Designing a minibinder against a bacterial gamma-butyrobetaine hydroxylase-like N-terminal domain-containing protein

Target sequence: MRLEPTNIQQIGDELAIAWNDGTESFFKLEMLRRTCPCAACGGEPDVLGNVSSRQRGITYTDKSFQLVGFDLVGGYALQPRWEDGHSSGIYSFTYLRRLAQAAD

Starting binder sequence: DNQNLVLSEEDIRYLEDIIRQIRRQVKEGDFGTVIYLFEAAAEVLSEDYARILQSFIDRIANEPSRDEKARIVQEAIDFLRRIIRQ

Predicted starting complex, target first:
């Protein structure tokens, strides 16, 4: 069975995702933004697949950590739309699961 | 399903959608996202095929050259397309 969300909610400053395996993940919006995998944000994973976000040269405002919304992409990814206009991050569900596990 | 022979029509569409997104992300130079998209693709593959795809993922992650990363990505895409056509 492919990993897929059954529910996605923003609760305050967190995004809550319920997964189809019965587990849940919670993502602080600031952490989610700072781990954006897009090339502009420099978020290439290391050899262990852990996120190593490079934030050099990026100027964040309060709007950088607030969502306008998010879109589901093809059944495999989430694409957040941030209030600062950033929307180029494609967060695969496997990436989100890895991100949630690495935050422990 | 761990069988190496037949993907469902749903799995084929899932893989084709992922391949299209991978091509977009290569064009944007976003190889971090590409790696995670290949990991999503592996979820519908047999254990043997997922292991081969993981080998491509590891090569992409460890390759310092952007041009060479793109070449490895194309090899991985070709591998997935051969699976789809089986």
């Amino acid at each position: 069975m492919r990993l897929e969300p059954t529910n996605i909610q923003q609760i305050g400053d967190e995004l809550a995702i319920a997964w189809n395996d019965g587990t849940e993940s919670f993502f602080k919006l600031e952490m989610l933004r700072r781990t954006c995998p897009c090339a502009a944000c420099g978020g290439e994973p290391d050899v262990l697949g852990n996120v190593s976000s490079r934030q050099r040269g990026i100027t964040y405002t309060d709007k950088s950590f607030q969502l306008v919304g998010f879109d589901l992409v093809g059944g495999y990814a989430l694409q957040p739309r941030w209030e600062d206009g950033h929307s180029s991050g494609i967060y695969s569900f496997t990436y989100l699961r890895r991100l949630a596990q690495a935050a422990d | 399903d761990n069988q190496n022979l037949v993907l469902s029509e749903e799995d084929i569409r899932y893989l084709e959608d992922i391949i299209r997104q991978i091509r977009r992300q290569v064009k944007e130079g976003d190889f971090g996202t590409v790696i995670y998209l290949f990991e999503a693709a592996a979820e519908v593959l047999s254990e043997d095929y997922a292991r081969i795809l993981q080998s491509f993922i590891d090569r992409i992650a460890n390759e310092p050259s952007r041009d060479e990363k793109a070449r490895i990505v194309q090899e991985a895409i070709d591998f997935l397309r051969r699976i789809i056509r089986q």

All structures and binding effects described here are computed predictions, and none has been measured.

1. Binding-wise, the Tyr14Trp mutant is predicted to be essentially unchanged. The tyrosine, in the binder's first helix, lies against target Arg2 and Tyr76. The larger indole keeps both contacts and also reaches target Gly75, hydrogen bonding to its backbone. Elsewhere, contacts are both made and broken, which may cancel the local gain. The starting design remains the reference.

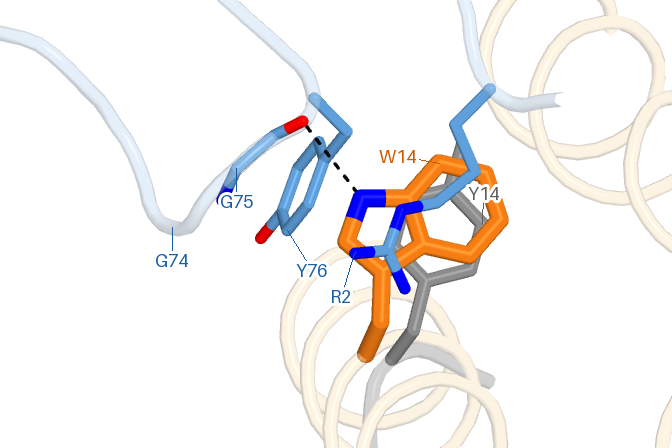
Tyr14Trp beside target Arg2, Gly75 and Tyr76, with the old side chain in gray, the new one in orange and target residues in blue. The close-ups each come from a single predicted structure, whose polar contacts are dashed; the discussion ignores those that don't recur across predictions.

2. Predicted affinity following Tyr36Asn turns out about the same. In the second helix, the tyrosine rests against target Tyr95 and Arg98 and makes hydrogen bonds involving Gly49 and Thr94. Asparagine gives up those bonds but still meets Tyr95 and now hydrogen bonds to Arg98. An aromatic ring seems dispensable here, though the replacement is not kept.

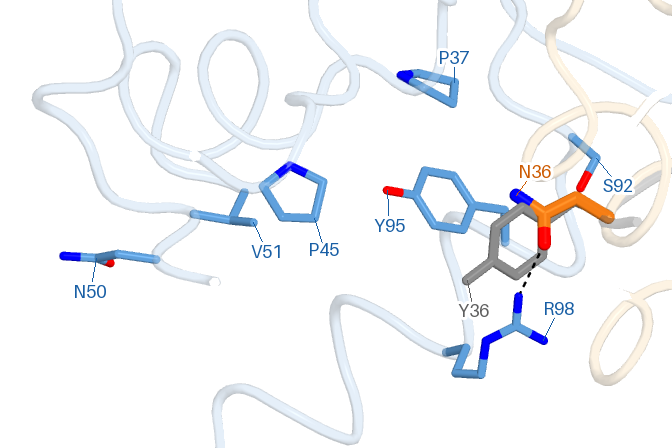
Tyr36Asn with target Pro37, Pro45, Tyr95 and Arg98.

3. The Glu43Gln replacement is thought to leave the binder better able to bind the target. Either side chain at this second-helix position touches target Thr94 and hydrogen bonds to the backbone of Leu3, and glutamine adds contact with Arg2. A neutral amide is probably cheaper to bury against backbone than a carboxylate. The gain comes despite the loss of a few hydrogen bonds elsewhere, and this mutant becomes the reference.

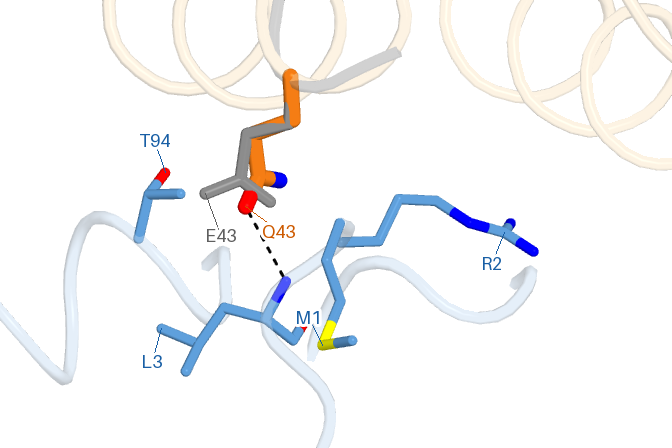
Glu43Gln with target Met1, Arg2, Leu3 and Thr94.

4. The Tyr36Pro and Glu39Gln double mutant is predicted to be severely impaired. In the reference, Tyr36 lies against target Tyr95 and Arg98, while binder Glu39 forms a salt bridge with that arginine. The mutant cannot be placed reliably on the target, so there are no new contacts to read. Proline may distort the second helix, and glutamine lacks the charge for the bridge, but their shares cannot be separated. Both are dropped.

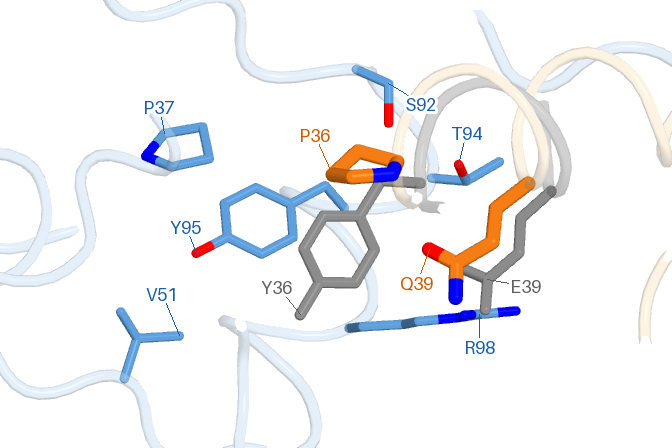
Tyr36Pro and Glu39Gln with target Pro37, Thr94, Tyr95 and Arg98.

5. Computed affinity following Tyr14Trp, Ile18Met and Gln21Asp together turns out higher. All three line the face of the first helix that meets target Tyr76. Trp14 again bonds to the Gly75 backbone, Met18 takes over the isoleucine's contact with Tyr76, and Asp21 trades the glutamine's contact with Ile90 for a hydrogen bond to Tyr76. Binder Asp17 also regains its backbone hydrogen bond with Tyr76, while binder Thr33 loses one to target Pro37. A closer grip on the tyrosine is a plausible explanation, although no single replacement can take the credit. All three enter the reference.

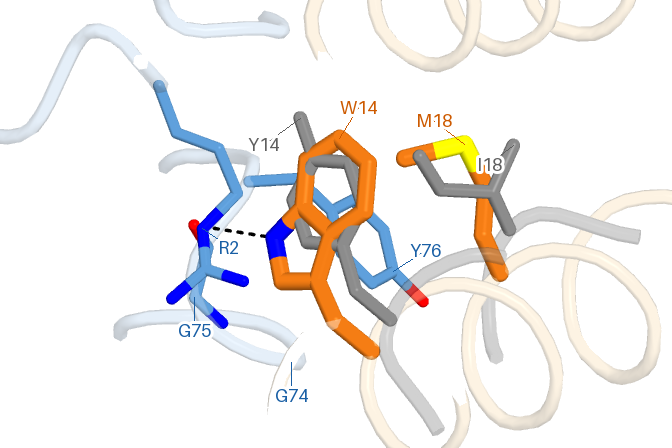
Tyr14Trp and Ile18Met with target Arg2, Gly74, Gly75 and Tyr76.

6. Combining Gly29Asp and Lys69Asp is expected to leave the binder less able to bind. Position 29, in a loop, only grazes target Ala39 with either residue. Lys69, in the fourth helix, forms a salt bridge with target Glu44, whereas aspartate finds no lasting partner and puts a like charge in that neighborhood. The charge reversal is the more obvious suspect, but losing a flexible loop glycine could also matter. Neither is retained.

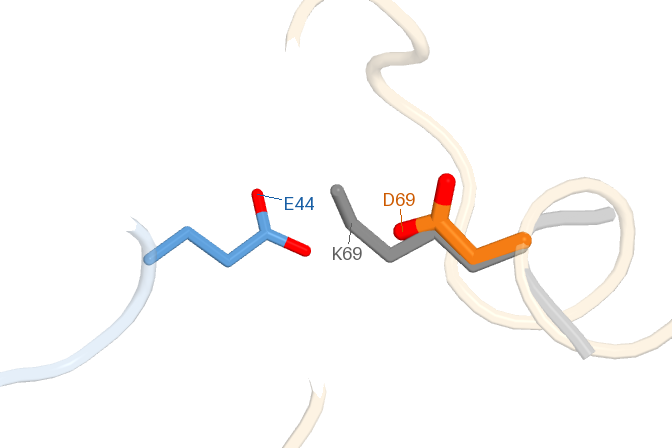
Lys69Asp with target Glu44.

7. In binding terms, the Phe31His mutant is predicted to be impaired. The phenylalanine, in the second helix, only brushes target Glu44, while histidine sits against it and forms a hydrogen bond. These contacts do not explain the loss. Perhaps the hydrophobic ring helps support the binder's own fold, or the new bond fails to repay the cost of stripping water from two polar groups. Phe31 stays.

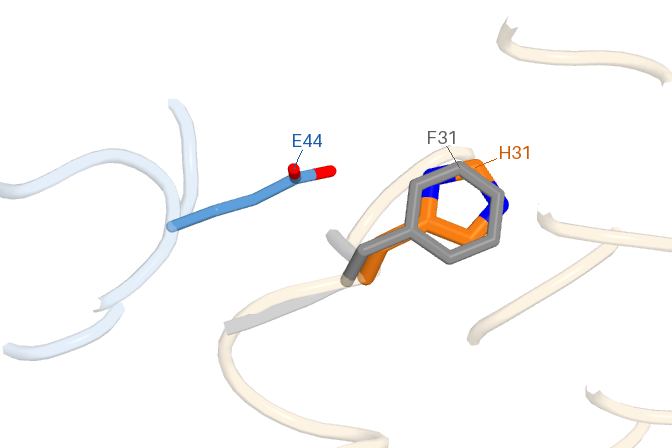
Phe31His with target Glu44.

8. Modelled affinity following Asp30Glu turns out much higher. This residue sits in the loop before the second helix, and both acids lie against target Cys38 and Ala39 and hydrogen bond to the Ala39 backbone. With the partners unchanged, the contacts alone cannot account for so large an effect. The extra methylene may let the carboxylate reach the target backbone with better geometry or less strain. Glu30 is carried forward.

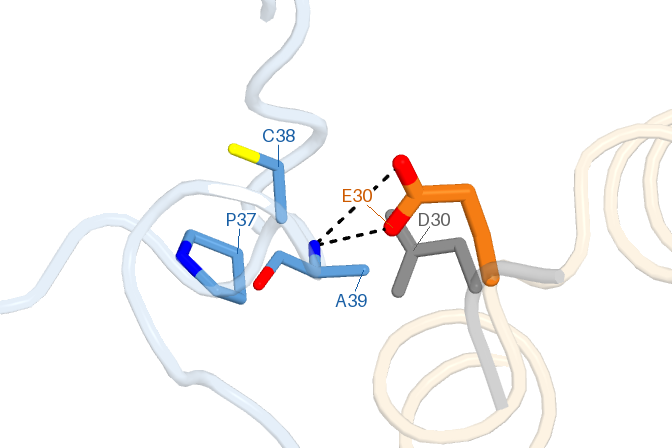
Asp30Glu with target Pro37, Cys38 and Ala39.

9. The Gln3Asn and Tyr36Leu pair is thought to make the binder better able to bind. Position 3, near the binder's N terminus, has no persistent target contact before or after. Tyr36 in the current reference meets target Pro37 and Tyr95, and leucine keeps both while adding Pro45. A compact aliphatic side chain should suit this cluster of nonpolar rings, which makes Leu36 the likelier contributor, although it is not tested alone. Both replacements join the reference.

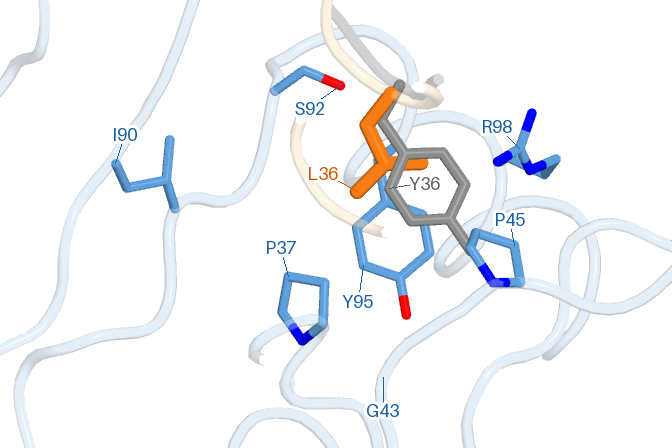
Tyr36Leu with target Pro37, Pro45, Tyr95 and Arg98.

10. Binding by the Asp11Gln and Leu36Asp double mutant is predicted to be greatly impaired. In the reference, Asp11 on the first helix forms a salt bridge with target Arg2, and Leu36 nestles among target Pro37, Pro45 and Tyr95. No dependable binding mode emerges for the mutant. It removes a charge from an ion pair and introduces one at a largely nonpolar patch, and either could be responsible. The reference is unchanged.

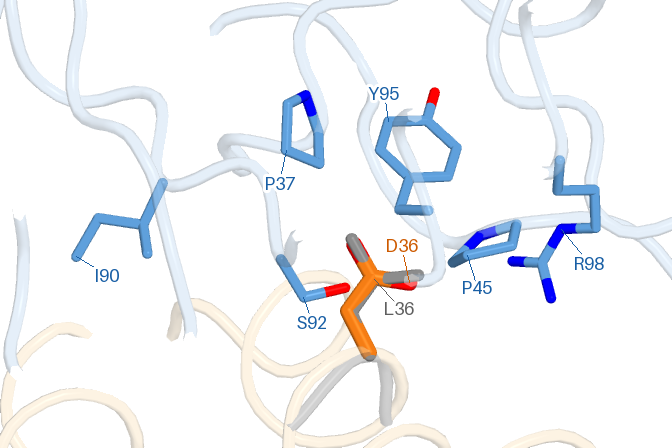
Leu36Asp, superimposed on the reference pose, with target Pro37, Pro45, Tyr95 and Arg98.

11. Predicted affinity following Glu30Asp, Leu36Ile and Glu39Asn turns out far lower. Asp30 keeps the same target partners, but reverses the lengthening favored in mutant 8. Ile36 holds target Pro37 and Tyr95 and exchanges Pro45 for Gly49 and Ser92. Asn39 abandons the salt bridge with target Arg98 and bonds instead to the backbone of Val47 and Leu48. Binder Ile35 and Ile57 also pick up contacts along the target loop from Pro45 to Gly49, so a more extensive interface need not be a better one. The shorter acid and the lost bridge are both plausible causes, and all three replacements are discarded.

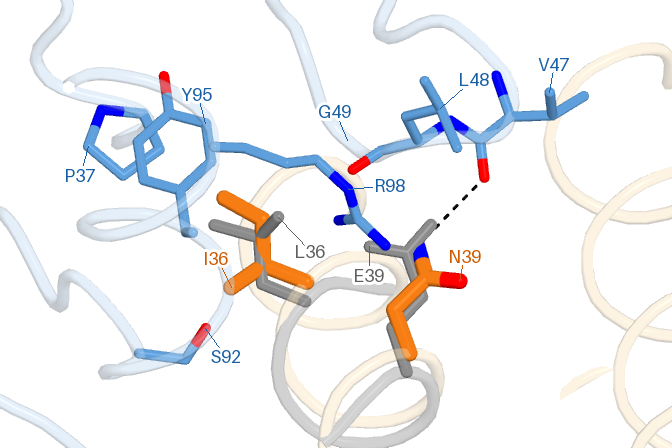
Leu36Ile and Glu39Asn with target Pro37, Val47, Leu48, Gly49, Tyr95 and Arg98.

12. With Val26Arg and Gly32Leu, the binder is expected to be about as able to bind as the reference. Position 26, in the first helix, makes no lasting target contact with either side chain. Gly32, in the second helix, only skims the target surface, whereas leucine settles against target Pro37, Gly43 and Glu44, and binder Ile35 gains contact with Pro45. There appears to be room for the added bulk, but the pair brings no net benefit and is not kept.

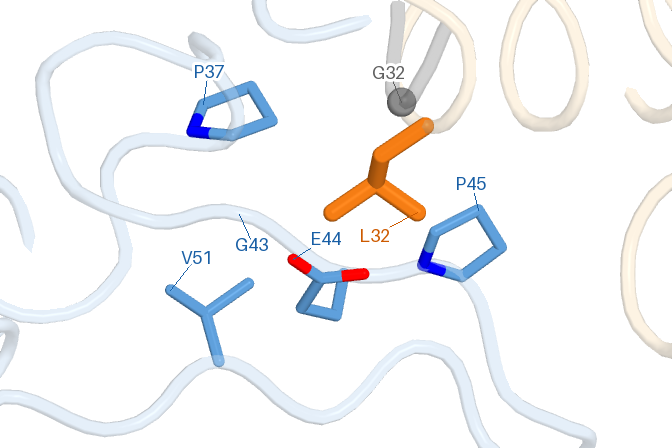
Gly32Leu with target Pro37, Gly43, Glu44 and Pro45.

13. Binding-wise, the Glu30Phe mutant is predicted to be impaired. The ring preserves the glutamate's contact with target Cys38 and Ala39 and extends to Ser88, but the hydrogen bond to the Ala39 backbone is gone. Together with the preference for glutamate over aspartate, this suggests that the site wants an acceptor with the right reach, and that extra surface is no substitute. Glu30 remains.

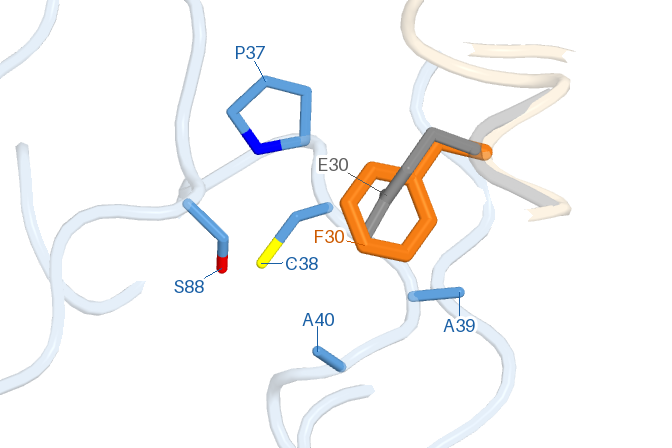
Glu30Phe with target Cys38, Ala39 and Ser88.

14. Computed affinity following Met18Leu turns out essentially unchanged. Both side chains lie against target Tyr76, as the original isoleucine does. This first-helix position seems to supply hydrophobic cover for the tyrosine ring without much demand for a particular shape. The reference keeps methionine.

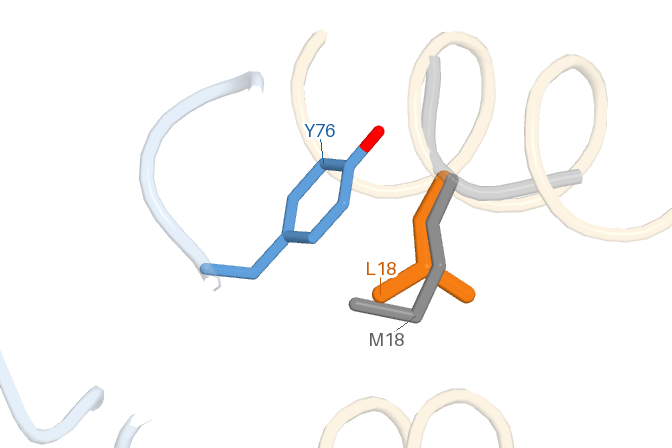
Met18Leu with target Tyr76.

15. The Gln25Phe and Phe31His pair is thought to leave the binder just about as able to bind. Phe25, in the first helix, turns a glancing contact with target Ile90 into a fuller hydrophobic one, while binder Asp21 loses some contact with target Tyr76. His31 only brushes target Glu44 this time, like the phenylalanine it replaces. Since His31 alone is unfavorable in mutant 7, Phe25 may be compensating, but the reference has changed since then and this is uncertain. Neither is adopted.

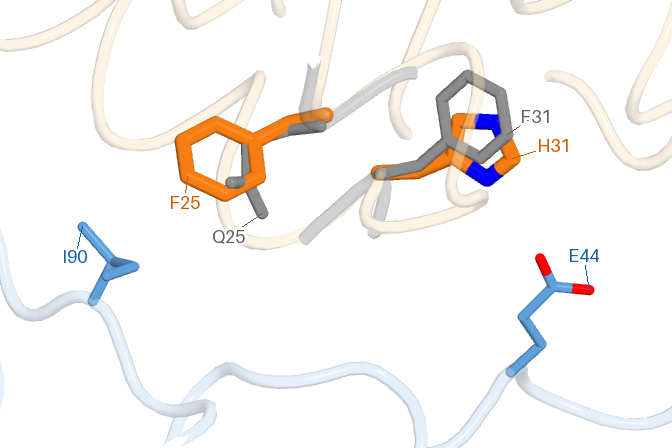
Gln25Phe and Phe31His with target Glu44 and Ile90.

16. The Glu30Phe and Thr33Tyr double mutant is predicted to be strongly impaired. In the reference, Glu30 bonds to the backbone of target Ala39, and Thr33, early in the second helix, sits against target Ile90. The mutant has no well-defined position on the target. Phe30 alone costs less than this, so the bulky tyrosine probably adds to the damage, perhaps by crowding a space that suits threonine. Both are rejected.

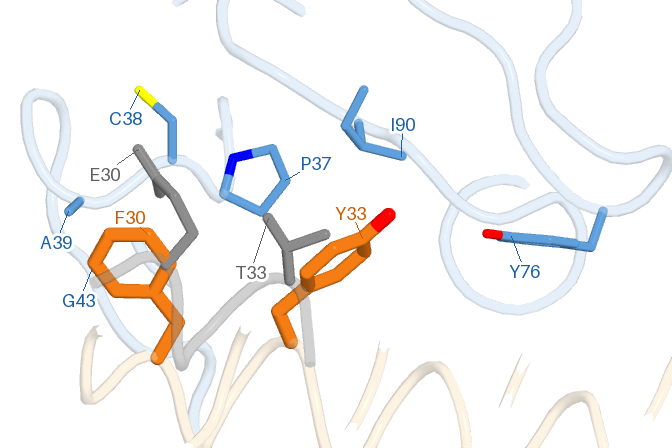
Thr33Tyr and Glu30Phe with target Pro37, Cys38, Ala39, Tyr76 and Ile90.

17. Predicted affinity following Asp11Phe turns out much lower. The aspartate pairs with target Arg2, and with phenylalanine in its place the complex can no longer be modelled with any certainty. Loss of the salt bridge is a reasonable explanation, and it also fits mutant 10, where this acid becomes glutamine, though the bulk of the ring may contribute here. Asp11 is retained.

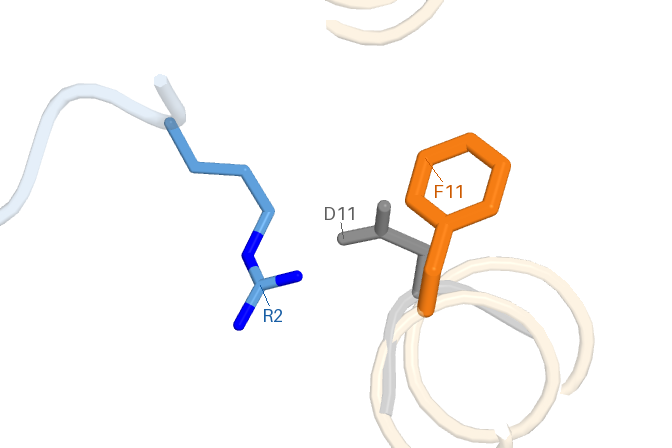
Asp11Phe, superimposed on the reference pose, with target Arg2.

The best design overall is mutant 9, which carries Gln3Asn, Tyr14Trp, Ile18Met, Gln21Asp, Asp30Glu, Tyr36Leu and Glu43Gln. Its interface is modelled with confidence, and it is predicted to bind far better than the starting design.

Final binder sequence: DNNNLVLSEEDIRWLEDMIRDIRRQVKEGEFGTVILLFEAAAQVLSEDYARILQSFIDRIANEPSRDEKARIVQEAIDFLRRIIRQ

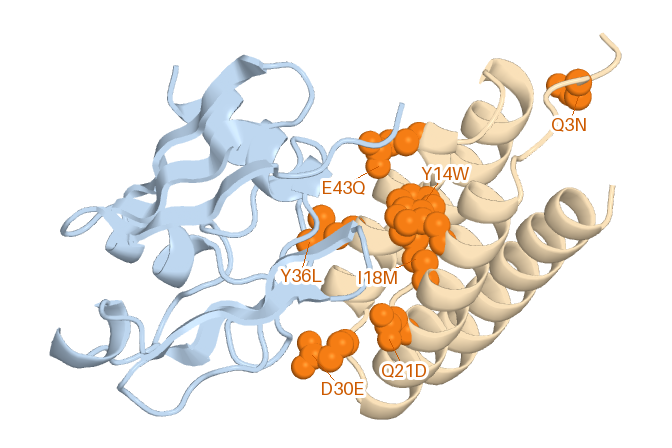
The final complex, with the target in pale blue, the binder in pale orange and side chains that differ from the start as orange spheres.

The predictions favor a binder that covers this target's nonpolar patches and gives its charged residues complementary partners. On the first helix, Glu10 and Asp11 pair with target Arg2, while Trp14, Asp17, Met18 and Asp21 gather around target Tyr76, helped by Leu37 from the second helix. Position 18 accepts methionine or leucine, and tryptophan at 14 is no advantage by itself. The clearest single gain is glutamate at 30, bonded to the backbone of target Ala39, where it is preferred to both aspartate and phenylalanine.

Along the second helix, the models favor the small Thr33 against target Ile90, leucine at 36 among target Pro37, Pro45 and Tyr95, and neutral glutamine at 43 beside the backbone of target Leu3. The salt bridges from binder Glu39 to target Arg98 and from binder Lys69 to target Glu44 look worth preserving, although they are only altered alongside other replacements.

The predictions argue against removing the acid at 11, shortening the one at 30 or making it aromatic, and placing histidine alone at 31. Proline or aspartate at 36 and tyrosine at 33 are also suspect, on the weaker evidence of combined mutants. Added bulk or an extra hydrogen bond does not reliably raise predicted affinity here, while the two single replacements that do raise it are small adjustments of length or charge at contacts the binder already makes.